The starting design was a 76-residue minibinder that laid two helices against a sigma factor-like helix-turn-helix DNA-binding protein from Streptomyces.

Target sequence: MTAPETDPIAELSGHIEATLAALAAMPDAIARERAARRLVDEVIPNATRRLAAVRREVVVGLRDERYKLREIGEMLGLSVSRVNQIARGNK

Starting design: MSEERRRELRRALLRALYEIPLDFIGFLESLMEAAEEAAGGSSSEPERRFLRSLAARRRSFIRLAERIERELRRLA

On the binder's first helix, I20, F24 and F27 covered a hydrophobic stretch that included target L12, I16, L39, V43 and L51, while R5, D23 and S30 made polar contacts with target E65, R50 and R38, respectively. On its second helix, F50, R57, F61 and L64 ran along the target from P27 back to E11. All structures and changes in binding were computed, and none was checked by experiment.

Swapped into the starting design, P46W+F50Y did not appreciably alter predicted binding. Binder W46 rested on target P27, which proline had only grazed. Y50 kept target M26, gave up P27, and reached A25 and A22, hydrogen bonding to the latter's backbone. Binder F27 and L31 lost contacts, possibly offsetting these gains, and neither swap was kept.

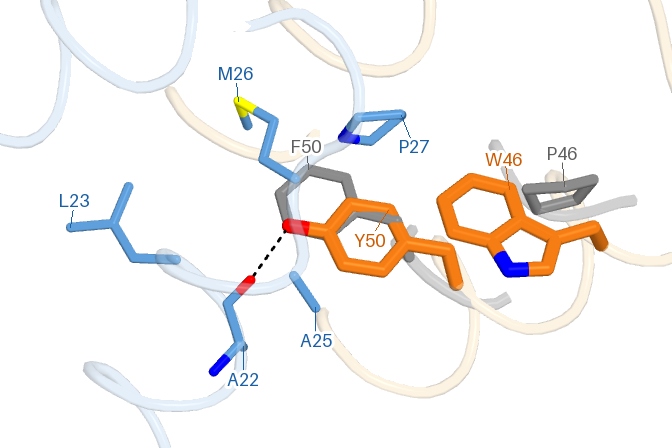
P46W+F50Y beside target A22, A25, M26 and P27, with old side chains gray, new ones orange and target residues blue. Dashes in these pictures mark polar contacts in a single prediction; the text goes by what most predictions agree on, which may be fewer bonds.

With L13Y, the binder was expected to bind about as before. Leucine had lain against target V54, whereas tyrosine met target I9. Trading one hydrophobic partner for another apparently offered no advantage, and leucine stayed.

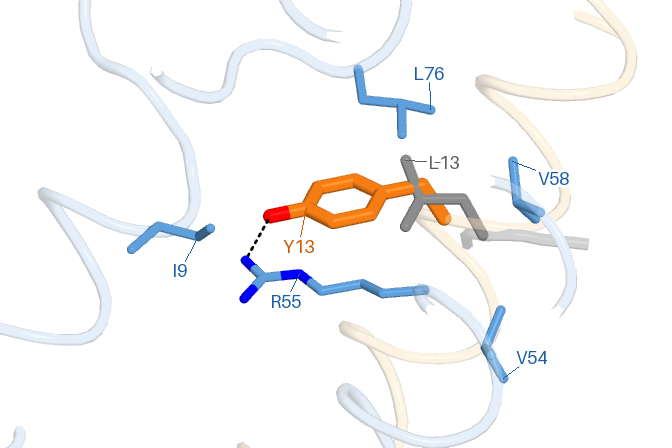
L13Y with target I9, V54 and V58.

After F61V, the predicted affinity was far lower. The binder's phenylalanine had spanned target L12, H15 and I16, but valine reached only H15, and binder F24, F27 and L31 also shifted their contacts. The short, branched side chain probably left this part of the interface underfilled. It was discarded.

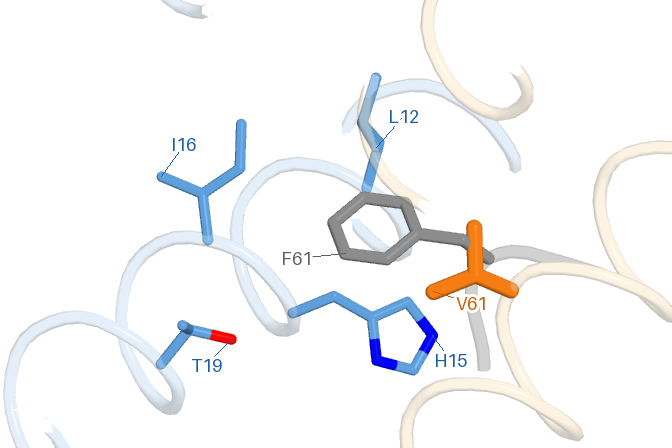
F61V with target L12, H15, I16 and T19.

As far as modelled binding went, E36R was neutral. Neither side chain, on the binder's first helix, made a lasting contact with the target, which likely explains why reversing the charge mattered so little. Glutamate stayed.

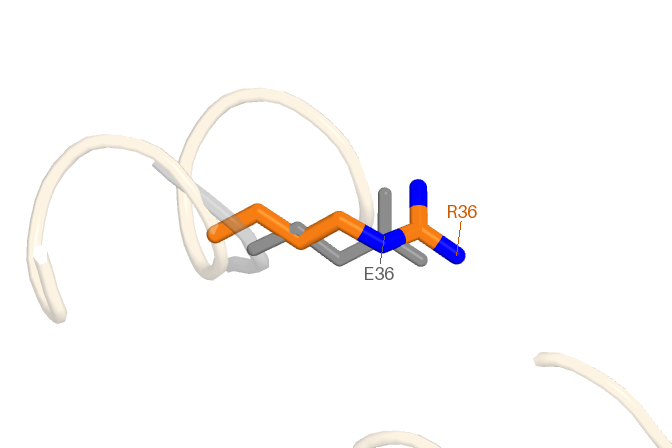
E36R, with no target residue near enough to be drawn.

L13F+L64G fell far below the starting design in predicted binding. No reliable placement on the target emerged, so new contacts could not be read. Binder L64 had covered target E11, L12 and H15, and glycine both removes that side chain and tends to destabilize helices. Since position 13 had tolerated tyrosine, L64G was the likelier cause, though it was not tried alone. Both swaps were dropped.

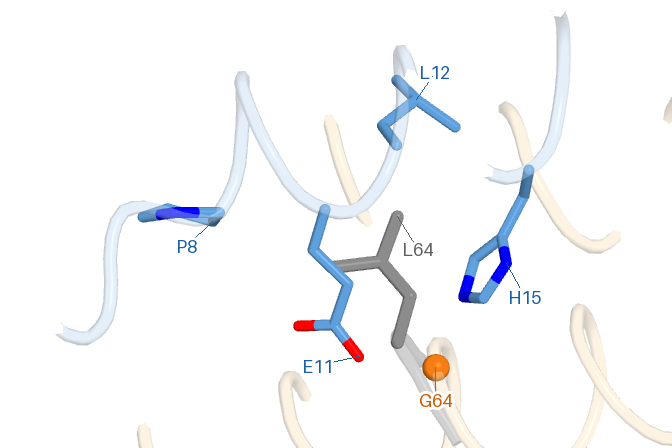
L64G with target P8, E11, L12 and H15.

Introducing I20Y+E47D impaired computed binding. Binder I20 had sat among target L12, A47 and L51; tyrosine lost L51 and hydrogen bonded to target T48. Binder position 47 only brushed target P27 with either acid. Contacts also disappeared at binder L13 and R67, suggesting that the larger ring shifted the fit. The pair was set aside.

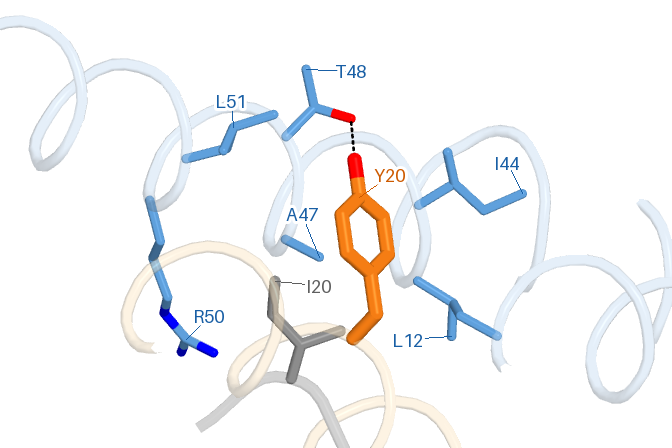
I20Y with target L12, A47, T48 and L51.

With D23Y, the binder was predicted to bind less avidly. Aspartate had formed a salt bridge with target R50, while tyrosine lay against target N46 and A47. Binder E19 picked up a salt bridge to R50, but that apparently did not make up for the lost pairing. Aspartate stayed.

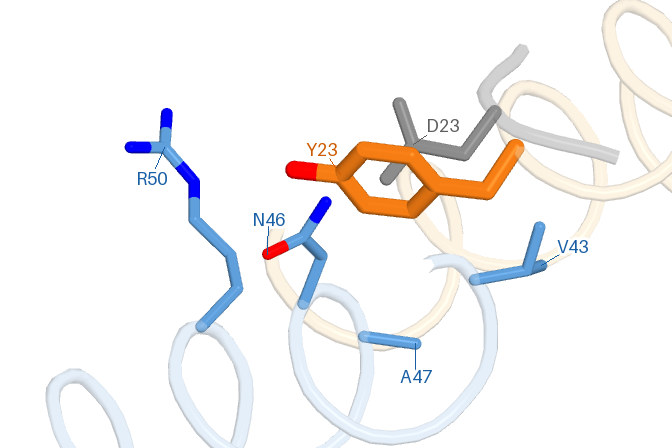
D23Y with target N46, A47 and R50.

After R57V+L64F, the modelled affinity was higher, and this variant became the working design. Binder V57 touched target A18 and T19, as arginine had. F64 retained leucine's partners, target E11, L12 and H15, and added P8, a proline offering a good surface for an aromatic ring. Binder S2 and E19 gained polar contacts with target E65 and R50, respectively, while binder R67 lost target T6 and P8. The ring's wider coverage may have helped, but the swaps were made together.

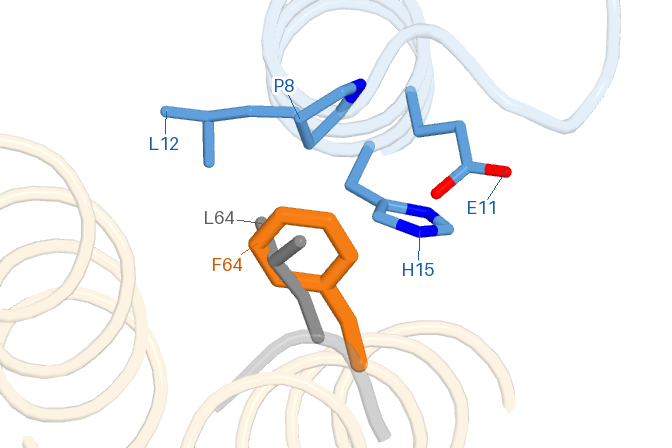
L64F with target P8, E11, L12 and H15.

For predicted binding, F61H+I68A was roughly neutral. Binder H61 lost target I16 but stayed against H15, and hydrogen bonded to the H15 backbone and to T19. Binder A68 gave up only a glancing contact with target P8. Unlike valine, histidine preserved a ring at position 61, and its polar contacts may have compensated for lost hydrophobic ones. The working design was unchanged.

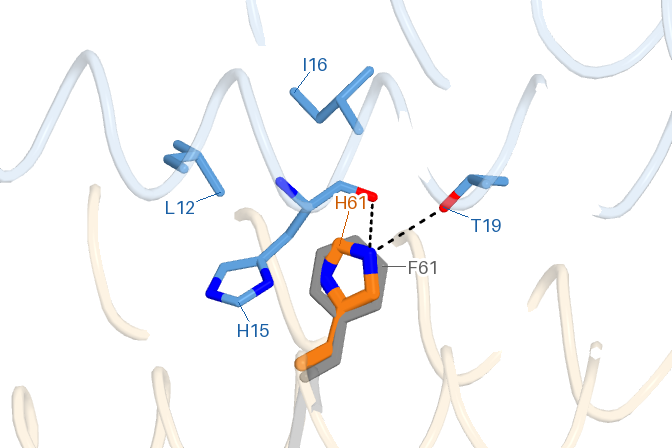
F61H with target L12, H15, I16 and T19.

F50N+V57R matched the working design in computed binding and was not adopted. Binder N50 still met target M26 and P27 and added a hydrogen bond to the A22 backbone, so a ring seemed unnecessary there. R57 had the same target partners as valine, A18 and T19. This hinted that L64F had supplied the earlier gain, although F50N could have masked a cost of restoring arginine.

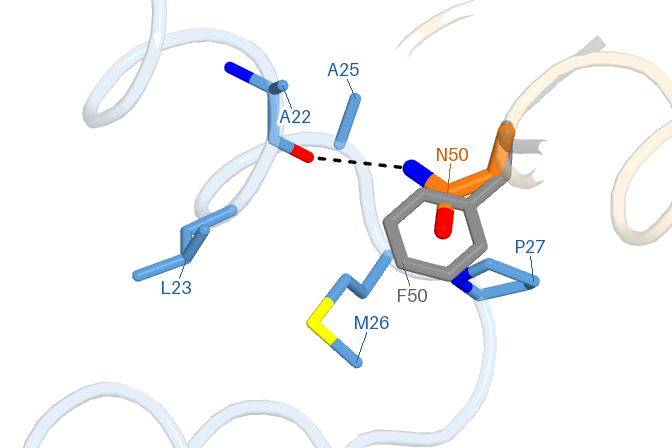
F50N with target A22, M26 and P27.

Swapped into the working design, M1T+I20F weakened predicted binding. Binder T1 lost methionine's hold on target L62 and E65, and neighboring S2 lost its backbone hydrogen bond to E65. Binder F20 kept target L12, A47 and L51 but exchanged R50 for I16. As with tyrosine at position 20, binder L13 came away from target V54, again suggesting crowding. Either swap could have been costly, and neither was kept.

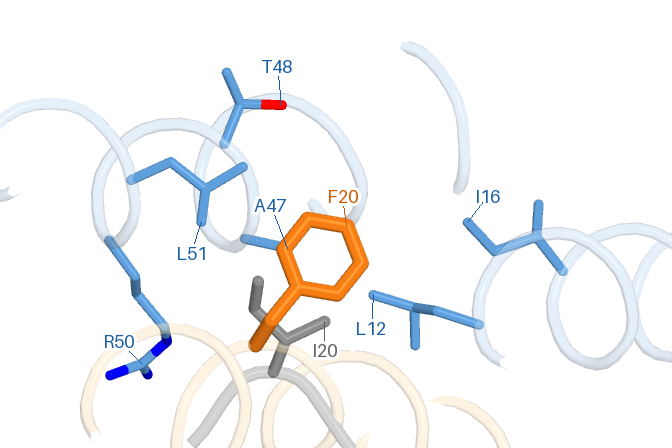
I20F with target L12, I16, A47, R50 and L51.

With R5L, the binder was expected to bind more avidly. Arginine, near the start of the first helix, had formed salt bridges with target D64 and E65. Leucine gave these up, remained against target G61 and E65, and added L62. Exposed salt bridges compete with water and often contribute little, so a compact hydrophobic contact plausibly suited this spot better. R5L joined R57V+L64F in the working design.

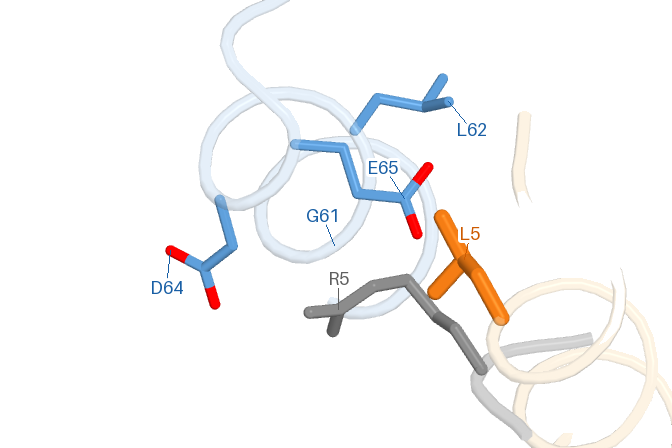
R5L with target G61, L62, D64 and E65.

After S53Q+E71R, the predicted affinity was essentially the same. Binder Q53 settled against target A22, which serine had scarcely reached, and binder R71 skimmed target T6 and P8. Meanwhile, binder V57 lost target T19. These small changes seemed to balance, and the pair was not taken forward.

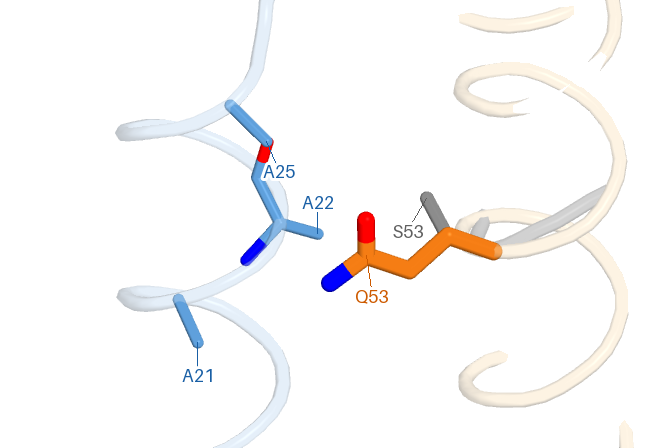
S53Q with target A21, A22 and A25.

In terms of modelled binding, S30D+E33A was neutral. Binder D30 turned serine's hydrogen bond with target R38 into a salt bridge, while binder position 33 had no stable partner before or after. The charge pair may have gained little over the hydrogen bond once the cost of shedding water was paid. Neither swap was retained.

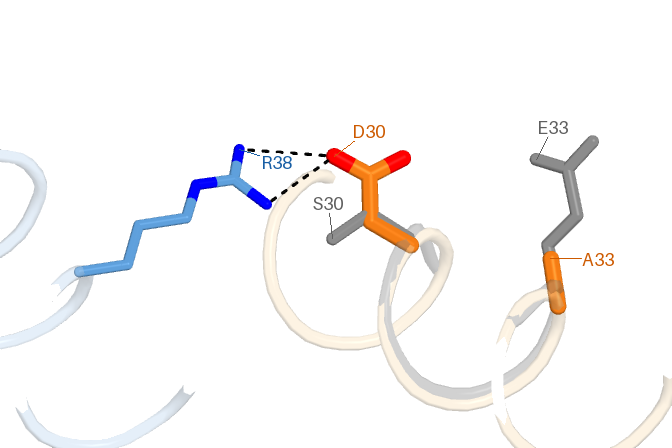
S30D+E33A with target R38.

S2N+L31F greatly underperformed the working design in predicted binding. Binder N2 lost serine's hydrogen bonds to target E65, and binder M1 and L5 lost contacts too. Binder F31 added target L23 and M26 to leucine's contact with A35, while binder R10 and L14 newly met target T6 and P8. The binder appeared to have shifted and loosened at its N terminus, but which swap drove this was unresolved. Both were dropped.

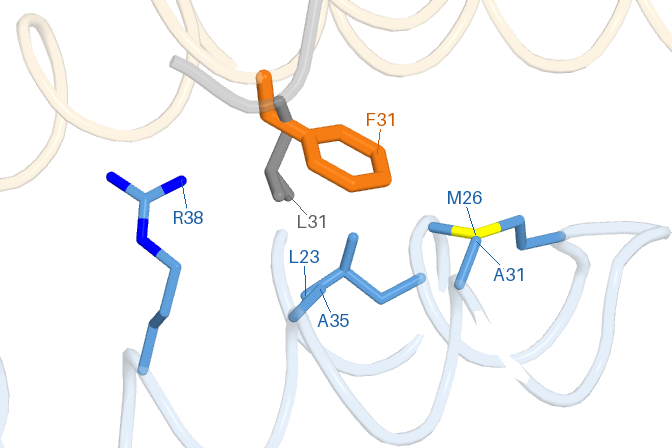
L31F with target L23, M26, A35 and R38.

On its own, E71R left computed binding about where it was. Glutamate, late in the binder's second helix, had no steady partner, and arginine merely grazed target P8. The position seemed too peripheral to matter, and the swap was not kept.

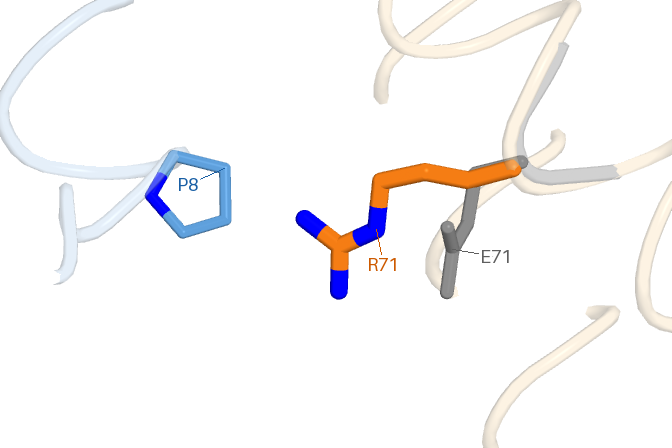
E71R with target P8.

With S30K+V57Y, the binder was predicted to bind far less avidly. The complex had no trustworthy arrangement, leaving the new contacts unknown. Binder K30 would put a positive charge where serine had hydrogen bonded to target R38. Binder Y57 might crowd target A18 and T19, since a rigid ring cannot bend away as arginine can. Either explanation was possible, and the variant was discarded.

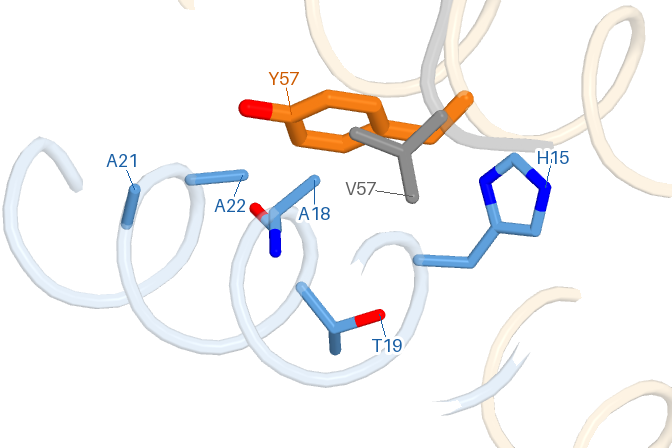
V57Y laid onto the earlier design's pose, with target H15, A18, T19 and A22.

After S30D+E71R, the expected affinity was much the same. Binder D30 lay against target R38 and again formed a salt bridge with it, binder R71 brushed target P8, and binder S60 gained contact with target H15. This agreed with the earlier variants carrying these swaps, and the working design stood.

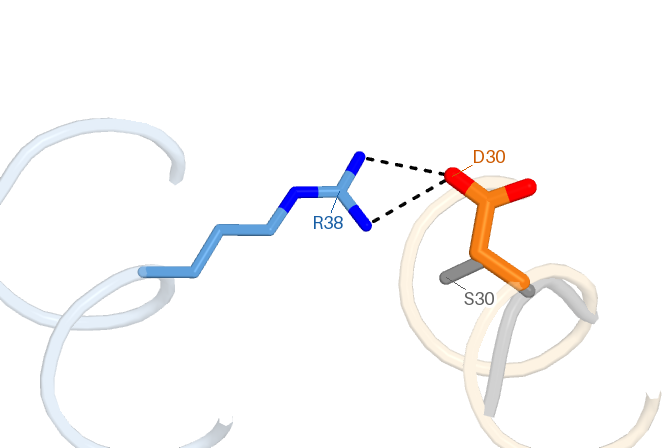
S30D with target R38.

As far as predicted binding went, I68L was detrimental, and it was not kept. Isoleucine had no steady target contact, and leucine only just reached target P8. Elsewhere, binder D23 lost its hydrogen bond to target N46, and binder F61 lost target I16. The local contacts did not explain this, especially as alanine had been tolerated at position 68 alongside F61H.

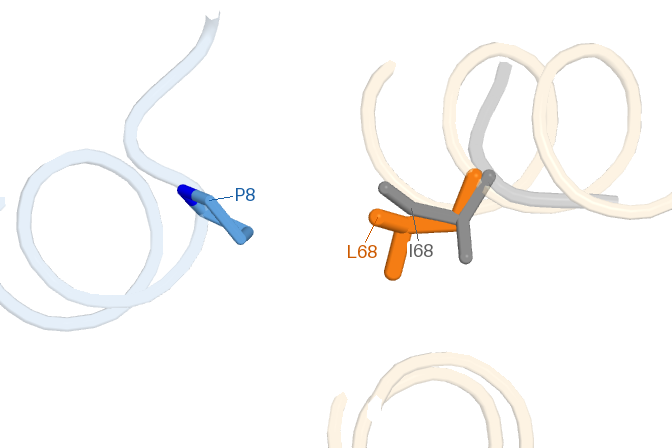
I68L with target P8.

The best design overall carried R5L+R57V+L64F. It was predicted to bind far better than the starting design, with a confidently modelled interface.

Final design: MSEELRRELRRALLRALYEIPLDFIGFLESLMEAAEEAAGGSSSEPERRFLRSLAAVRRSFIRFAERIERELRRLA

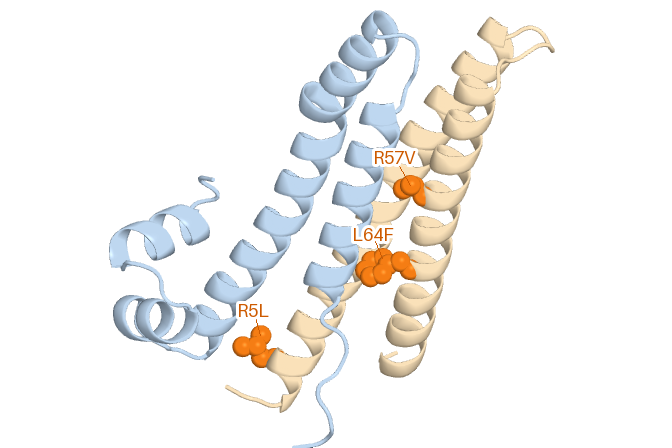
The final complex, with the target pale blue, the binder pale orange and side chains that differ from the start as orange spheres.

For this target, the predictions favored broad hydrophobic coverage edged with selected polar contacts. On the binder's second helix, they favored a ring at 61, phenylalanine or histidine, against target H15, and phenylalanine at 64 across target P8, E11, L12 and H15. Valine or arginine served at binder position 57, and position 50 tolerated varied chemistry. On the first helix, they favored leucine at 5 beside target L62, isoleucine at 20 among target L12, A47 and L51, aspartate at 23 for target R50, and serine or aspartate at 30 for target R38. Binder F24 and F27 covered target L39 and V43 but were never varied, and binder M1 and S2 held the region around target E65.

The single swaps that the predictions disfavored were valine at binder position 61, tyrosine at 23 and leucine at 68. Evidence from paired swaps, and so less certain, also argued against rings at 20, 31 and 57, glycine at 64, lysine at 30, and replacing M1 or S2. Reversing the charge at binder positions 36 and 71, away from the core of the interface, brought no predicted benefit.